Swapping residues in an antibody against YgiN

The target is quinol monooxygenase YgiN from Bacteroidota.

Target sequence: MQSTNNISLTAEIKILPGFEKEVLASAEMVWIATRKEIGCEAFLFNMKKEEPHVIVFFEVFKSQADFDAHVGFDHTVTFINFLKGKVVGDGPSLTFLNQYKD

Starting antibody Fv, each chain numbered sequentially: VH: EVQLQQFGAELVKPGASVKISCKASGYTSTIYTVDWVKQSHGKSLEWIGDIAGYNDYTVYNQKFKGKATLTVDKSSSTAYMELRSLTSEDTAIYYCARQDEDNGKHWGQGTSVTVSS VL: DIVMTQSPSSLSVSAGEKVTMSCKSSQSSSEGTVKLILYAWYQQKPGQPPKLLISGVSYRRSGVPDRFTGSGSGTDFTLTISSVQAEDLAVYYCQNSTLYTVTFGAGTKLELK

Structure prediction before any mutation:
């Protein structure tokens, strides 16, 4: 059930073989920059235990407007463009979540 | 201040090729992409493709595969687009645009290519 | 491919009026996850290159007057100009992009009466 205005999601990025070091370095840069955004409440940088080439960002933004702004920031756009040719599929796969408990 | 310089107008004959340049100045970032966009007179914008200045990875709009070739000369900070087998349908203004982590998306002034008999 | 349907094709308004234009994207999730899509709104004045106004759904770029507002949900996005000024006369384009595809709308031409 909806209980807050927050936008909660996971973003998955599956790195192609041979690109792990550079994609992880770029992901760290966007992680640093995103945590400075006024509208960012959480931006956790994880790898799947059983698939260590799969990045999972757990993200919480204060509002839909803050998430929309995040997607439009230069650090986000440049990170996404950097992924070309280095990841599976057409970019990050997003799963939006409803917070069950705070 | 960052700038993208595009030069001139090109008048070319059908069947020929043309190579258009896009020179960047004032940039310090090494991670960037350059997009190329076609605009025929009075029409919308069409994305041709882009190239990553970091590793030269290139993505083409399917419509322009075989028509356009994108390259970057890192030593001169210049991106290039070559258009081949020109026809009257290639007559347009061609823009370059660059995105990096520090400067957002900036556009060149465009190069006018006219293909005439 | 992503299809961008932009409407209306033109608007003719008096200075000071509010205008709204819209874009609809064909991109949607098919398996319960959503692809990250980068949205944008561009302004193009006669004889000039496009200028980025809005990144994402609603992020107004530095130096863009606050009368320009981006909004939307799902696949429907709008650009609103709260009080049109003479300098706003232009064609406005929406853009939708993924890693490998960039698509522009057909444009909305804004004219003053």

Every structure here, and every gain, loss or lack of change, is a computed estimate rather than a measurement.

1. Q: What comes of changing heavy glutamate 101 to leucine and light leucine 99 to phenylalanine? The glutamate contacts target Thr78; light Leu99 lies against target Ile80, Leu83, Lys84, Asp90 and Gly91.

A: The pair is predicted to be beneficial and is kept. Heavy Leu101 adds target His75 and light Phe99 adds target Val87, perhaps filling a largely hydrophobic patch more fully.

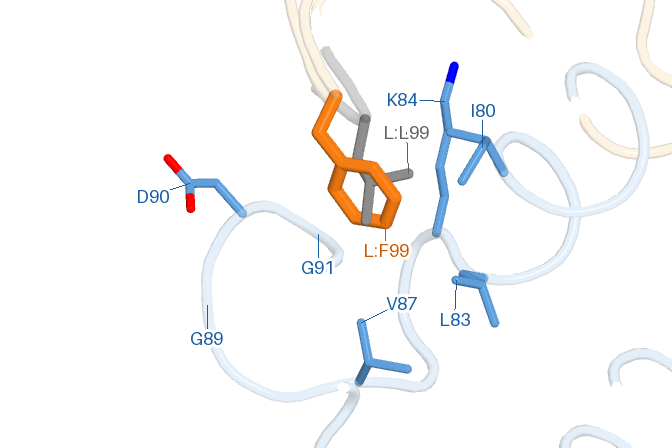
Light leucine 99 (gray) to phenylalanine (orange), with target Ile80, Leu83 and Val87 (blue). These views use one predicted model apiece and draw its polar contacts as dashes; the text goes by what most predictions agree on, which may be fewer bonds.

2. Q: What about heavy glycine 104 to serine with light glycine 56 to valine? Heavy Gly104's backbone hydrogen-bonds to target Asp74; light Gly56 grazes target Asp68 and Gly72.

A: This comes out far behind the best design so far in the prediction. Light Val56 meets target Asp68 and Val71, but heavy Ser104 loses the bond and light Ser55 leaves target Gly72. Room for side chains may be scarce here.

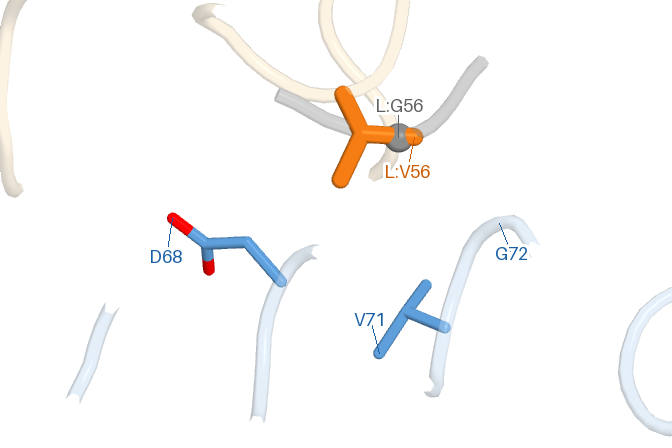
Light glycine 56 to valine, with target Asp68, Val71 and Gly72.

3. Q: How do light glycine 56 to lysine and light tyrosine 100 to valine fare? The glycine skims target Asp68 and Gly72; the tyrosine touches target Lys84 and Asp90 and hydrogen-bonds to Gly85's backbone.

A: Predicted affinity decreases sharply. No reliable complex emerges, so contacts cannot explain why.

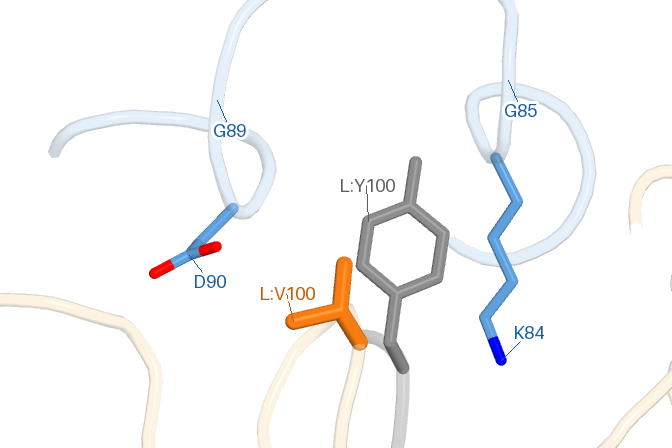
Light tyrosine 100 to valine, with target Lys84, Gly85 and Asp90.

4. Q: What follows from heavy isoleucine 31 to arginine and light leucine 36 to phenylalanine? The isoleucine rests on target Phe82, the leucine on target Val71, Ile80 and Leu94.

A: The step is expected to help, and both swaps carry forward. Heavy Arg31 adds target Met29, while light Phe36 trades target Leu94 for Thr76. Arginine's long stem and the aromatic ring may cover these helical surfaces better.

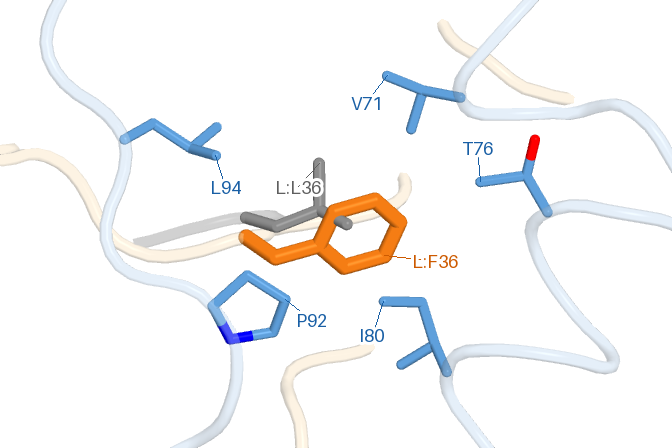
Light leucine 36 to phenylalanine, with target Val71, Thr76, Ile80 and Leu94.

5. Q: What about light leucine 38 to tyrosine with light glycine 56 to serine? The leucine contacts target Val71; the glycine brushes target Asp68, Ala69 and Gly72.

A: The pair is predicted to be highly damaging. Both new residues make only glancing contact, light Ser55 loses its bond to target Gly72, and light Val57 leaves target Asp68, possibly through crowding.

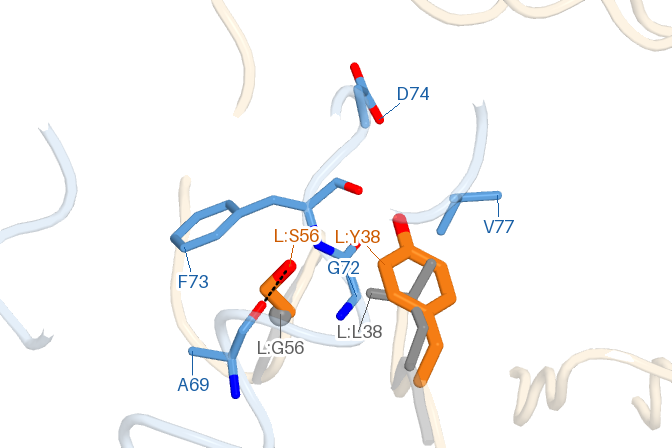
Light leucine 38 to tyrosine and glycine 56 to serine near target Gly72 and Val77, with the old binder overlaid on the new pose.

6. Q: And light serine 55 to tryptophan with light glycine 56 to arginine? This framework serine hydrogen-bonds to the backbone of target Gly72, which the glycine also grazes.

A: The step is expected to hurt badly. The binder cannot be placed reliably; these bulky side chains may not fit so near the helix.

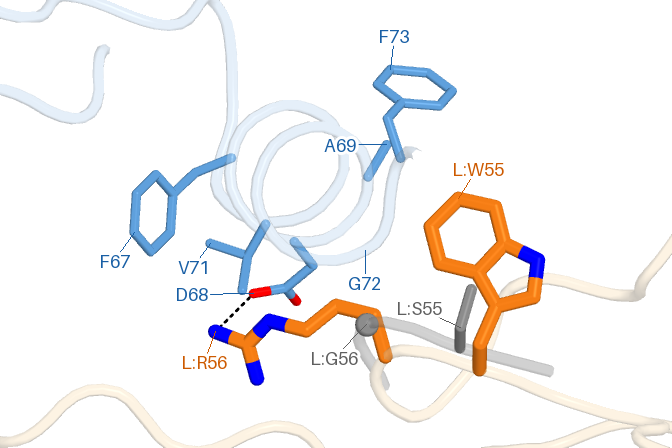
Light serine 55 to tryptophan and glycine 56 to arginine, with target Asp68, Val71 and Gly72.

7. Q: What happens with heavy tyrosine 57 to leucine and light arginine 61 to isoleucine? The tyrosine covers target Lys84 and Gly85; the arginine forms a salt bridge with target Asp74 and hydrogen-bonds to Gly72's backbone.

A: Predicted affinity decreases steeply. Heavy Leu57 keeps only target Gly85, and light Ile61 makes no lasting contact. The lost charge pair probably contributes.

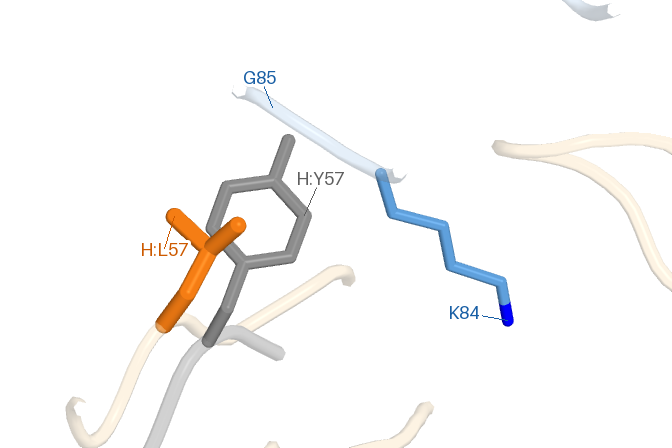
Heavy tyrosine 57 to leucine, with target Lys84 and Gly85.

8. Q: How does heavy asparagine 55 to aspartate do alongside light glycine 56 to arginine? The asparagine just reaches target Lys86; the glycine skims target Asp68, Ala69 and Gly72.

A: This is predicted to be strongly deleterious, with no dependable structure. Suspicion falls on light Arg56, shared with step 6.

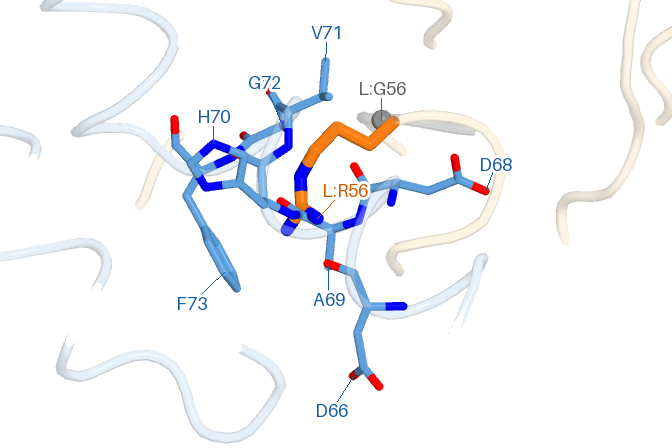
Light glycine 56 to arginine, overlaid on the earlier pose near target Asp68, Ala69 and Gly72.

9. Q: What about heavy asparagine 55 to aspartate with light valine 34 to glycine? The asparagine grazes target Lys86; the valine touches target Leu94 and Phe96 and shares a backbone hydrogen bond with Leu94.

A: The pair comes out ahead in the prediction and is kept. Heavy Asp55 forms a salt bridge with target Lys86, which may outweigh the like charge of nearby target Glu22. Light Gly34 keeps the backbone bond, which needs no side chain.

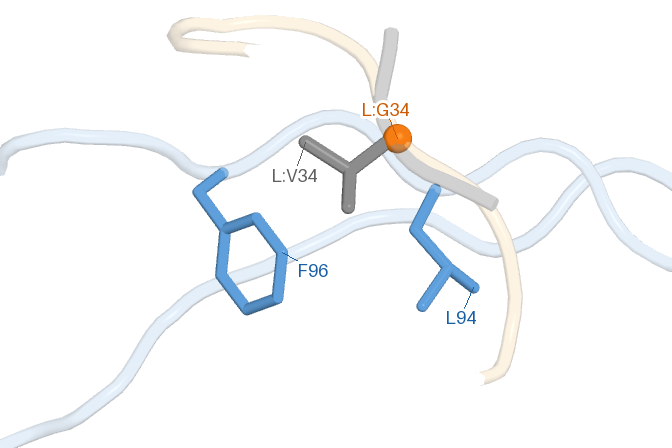
Light valine 34 to glycine, with target Leu94 and Phe96.

10. Q: What comes of heavy aspartate 100 to asparagine and light valine 57 to glutamate? The aspartate brushes target Asp74 and Thr78; the valine rests on target Asp68.

A: The swaps are expected to hurt greatly. There is no trustworthy structure, though repulsion between light Glu57 and target Asp68 is plausible.

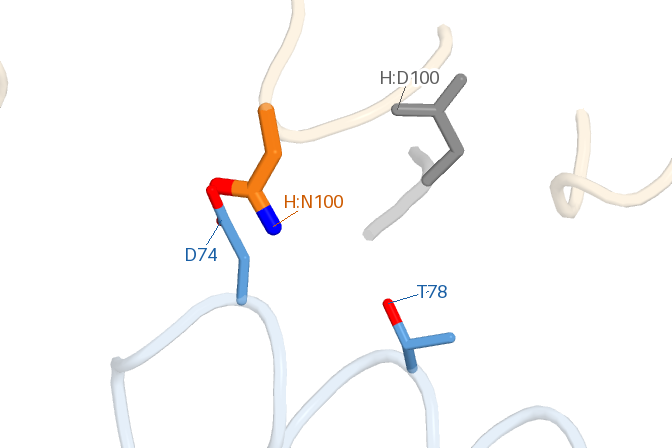
Heavy aspartate 100 to asparagine, overlaid on the earlier pose near target Asp74 and Thr78.

11. Q: And light phenylalanine 36 to glutamate with light phenylalanine 99 to isoleucine? Both rings touch target Ile80; the first also meets target Val71 and Thr76, the second the patch around target Leu83 and Val87.

A: Predicted affinity decreases greatly, and the binder's placement is uncertain. Putting a charge on a mostly nonpolar surface is probably costly.

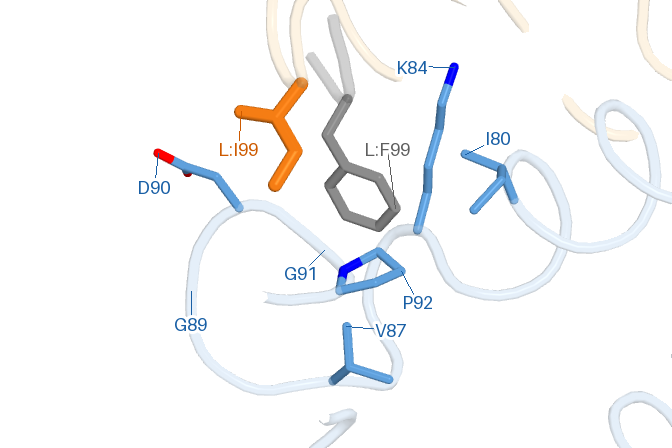
Light phenylalanine 99 to isoleucine, overlaid on the earlier pose near target Ile80 and Val87.

12. Q: How do light glycine 34 to valine and light lysine 35 to serine fare? The glycine bonds to target Leu94's backbone; the lysine skims target Asp90, Pro92, Ser93 and Leu94.

A: They come out behind in the prediction. Light Val34 regains its packing against target Leu94 and Phe96, while light Ser35 grazes only target Asp90 and Pro92. The contacts offer no clear explanation.

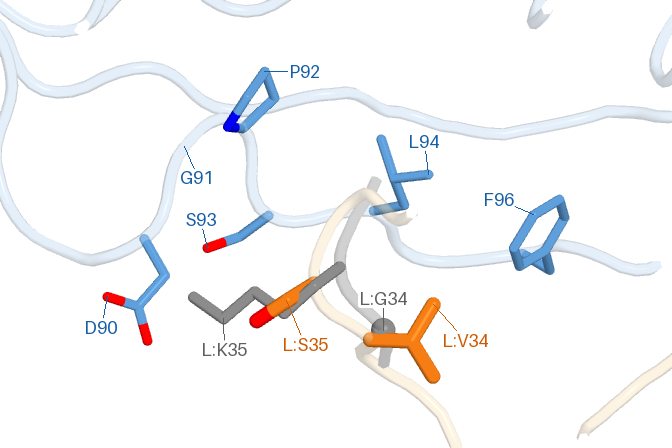
Light glycine 34 to valine and lysine 35 to serine, with target Pro92, Leu94 and Phe96.

13. Q: What about light glycine 56 to leucine with light phenylalanine 99 to tyrosine? The glycine brushes target Asp68, Ala69 and Gly72; the ring occupies the patch around target Ile80, Leu83 and Val87.

A: The step is predicted to be severely damaging and yields no reliable complex. Crowding by the leucine or burial of the tyrosine's hydroxyl could be responsible.

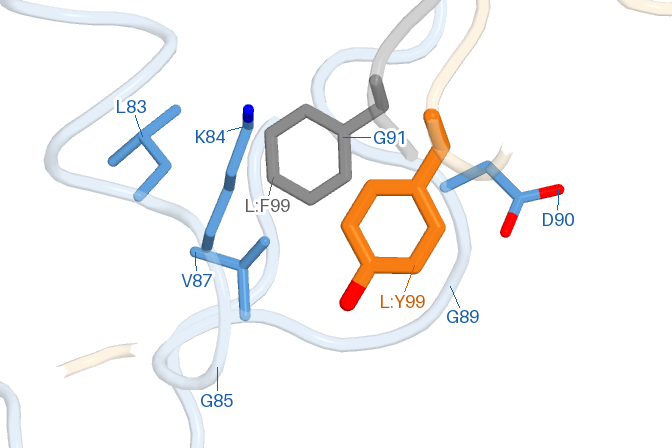
Light phenylalanine 99 to tyrosine, overlaid on the earlier pose near target Leu83 and Val87.

14. Q: What happens with light tyrosine 59 to threonine and light tyrosine 100 to serine? The first lies against target Ala69 and Phe73; the second touches target Lys84 and bonds to Gly85's backbone.

A: The variant falls far behind in the prediction. Light Thr59 hydrogen-bonds to target Ala69 and touches Gly72 and Phe73; light Ser100 bonds to target Asp90. These bonds apparently cannot replace the broad rings.

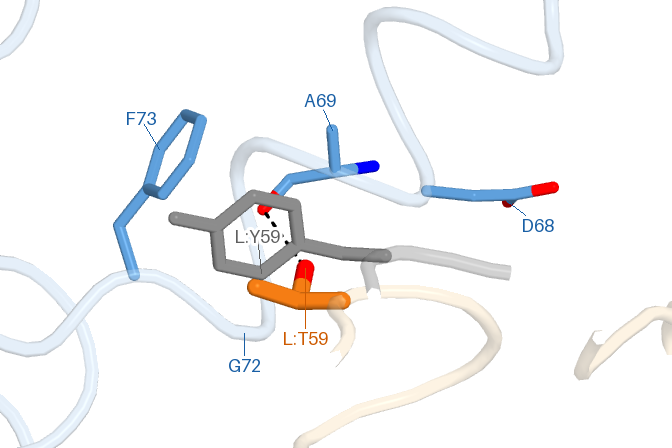
Light tyrosine 59 to threonine, with target Ala69, Gly72 and Phe73.

15. Q: And heavy aspartate 50 to threonine with heavy leucine 101 to tyrosine? The aspartate forms a salt bridge with target Lys84; the leucine contacts target His75.

A: The pair is predicted to be highly deleterious. Heavy Tyr101 adds target Met29 and Thr78, but heavy Thr50 has no stable partner. Losing the salt bridge may outweigh the extra packing.

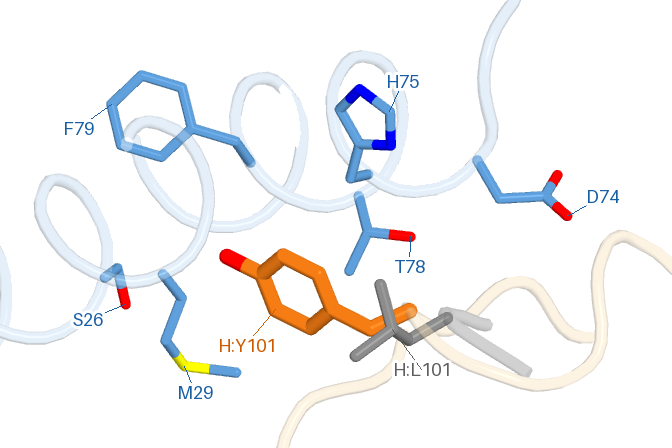
Heavy leucine 101 to tyrosine, with target Met29, His75 and Thr78.

16. Q: What follows from heavy tyrosine 57 to serine and heavy aspartate 100 to isoleucine? The tyrosine covers target Lys84 and Gly85; the aspartate grazes target Asp74 and Thr78.

A: Predicted affinity decreases sharply. Neither new residue holds a contact, the binder shifts, and heavy Arg31 and Thr33 leave target Phe82 and Asn81. The old residues may help seat the heavy chain.

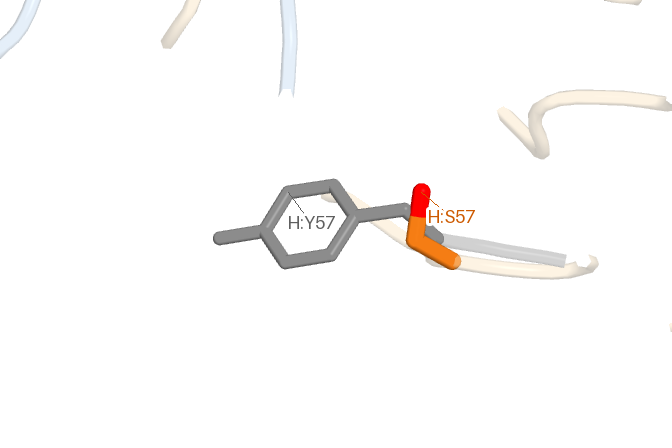
Heavy tyrosine 57 to serine, with the old binder overlaid on the new pose.

17. Q: How do light phenylalanine 36 to valine and light isoleucine 37 to serine fare? The ring meets target Val71, Thr76 and Ile80; the isoleucine brushes target Val71.

A: The step is predicted to be about neutral and is not kept. Light Val36 contacts target Ile80, Pro92 and Leu94, perhaps a comparable hydrophobic fit, and light Ser37 still skims target Val71.

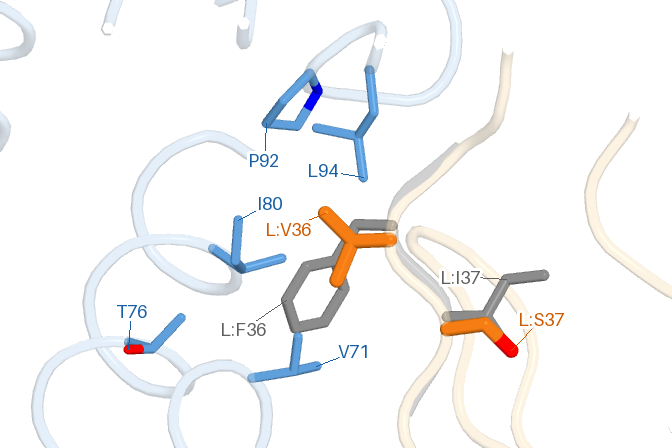
Light phenylalanine 36 to valine and isoleucine 37 to serine, with target Val71, Ile80, Pro92 and Leu94.

18. Q: What about light isoleucine 37 to tyrosine with light tyrosine 59 to glutamate? The isoleucine grazes target Val71; light Tyr59 rests on target Ala69 and Phe73.

A: This is expected to hurt badly, and no dependable structure results. Glutamate may suit those nonpolar partners poorly.

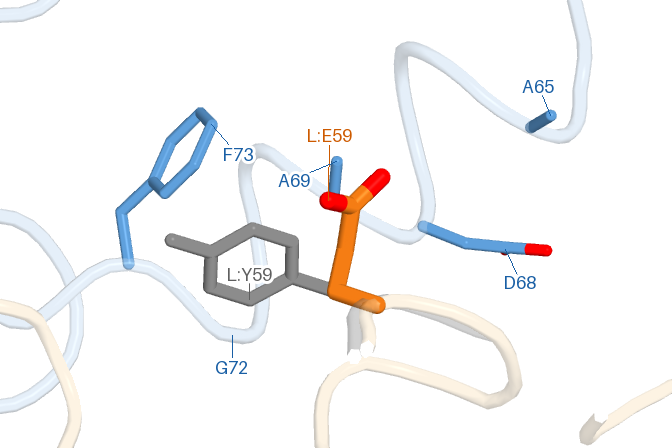
Light tyrosine 59 to glutamate, overlaid on the earlier pose near target Ala69 and Phe73.

The best design overall carries the swaps from steps 1, 4 and 9 and comes out far ahead of the start in the prediction, with a confidently modelled interface.

Final sequence: VH: EVQLQQFGAELVKPGASVKISCKASGYTSTRYTVDWVKQSHGKSLEWIGDIAGYDDYTVYNQKFKGKATLTVDKSSSTAYMELRSLTSEDTAIYYCARQDLDNGKHWGQGTSVTVSS VL: DIVMTQSPSSLSVSAGEKVTMSCKSSQSSSEGTGKFILYAWYQQKPGQPPKLLISGVSYRRSGVPDRFTGSGSGTDFTLTISSVQAEDLAVYYCQNSTFYTVTFGAGTKLELK

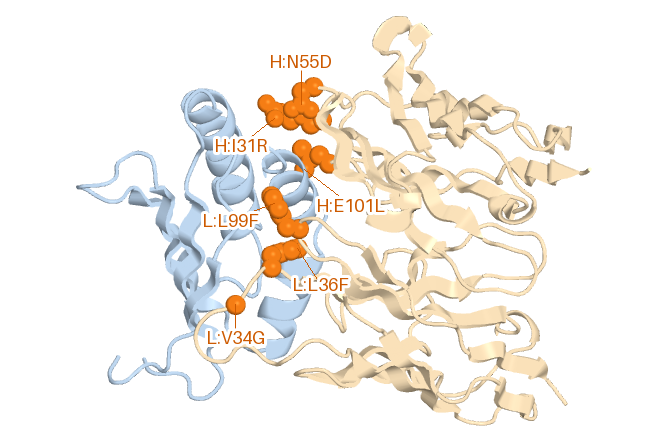
The final complex, with the target pale blue, the binder pale orange and side chains changed from the start as orange spheres.

Because swaps always come in pairs, preferences at single positions are inferences. The predictions favor hydrophobic side chains around target Ile80: phenylalanine at light 99, and phenylalanine or possibly valine at light 36. They also favor heavy Leu101 against target His75, heavy Arg31 against target Phe82, and tyrosines at heavy 57, light 59 and light 100.

Favored charge pairs join heavy Asp50 to target Lys84, heavy Asp55 to target Lys86, and light Arg61 to target Asp74. At light 34, glycine's backbone bond to target Leu94 appears sufficient.

The predictions argue against breaking salt bridges, shrinking those tyrosines, or putting glutamate at light 36, 57 or 59. Most consistently, they favor keeping light Gly56 beside the target helix: every variant that replaces it, even with serine, falls far behind.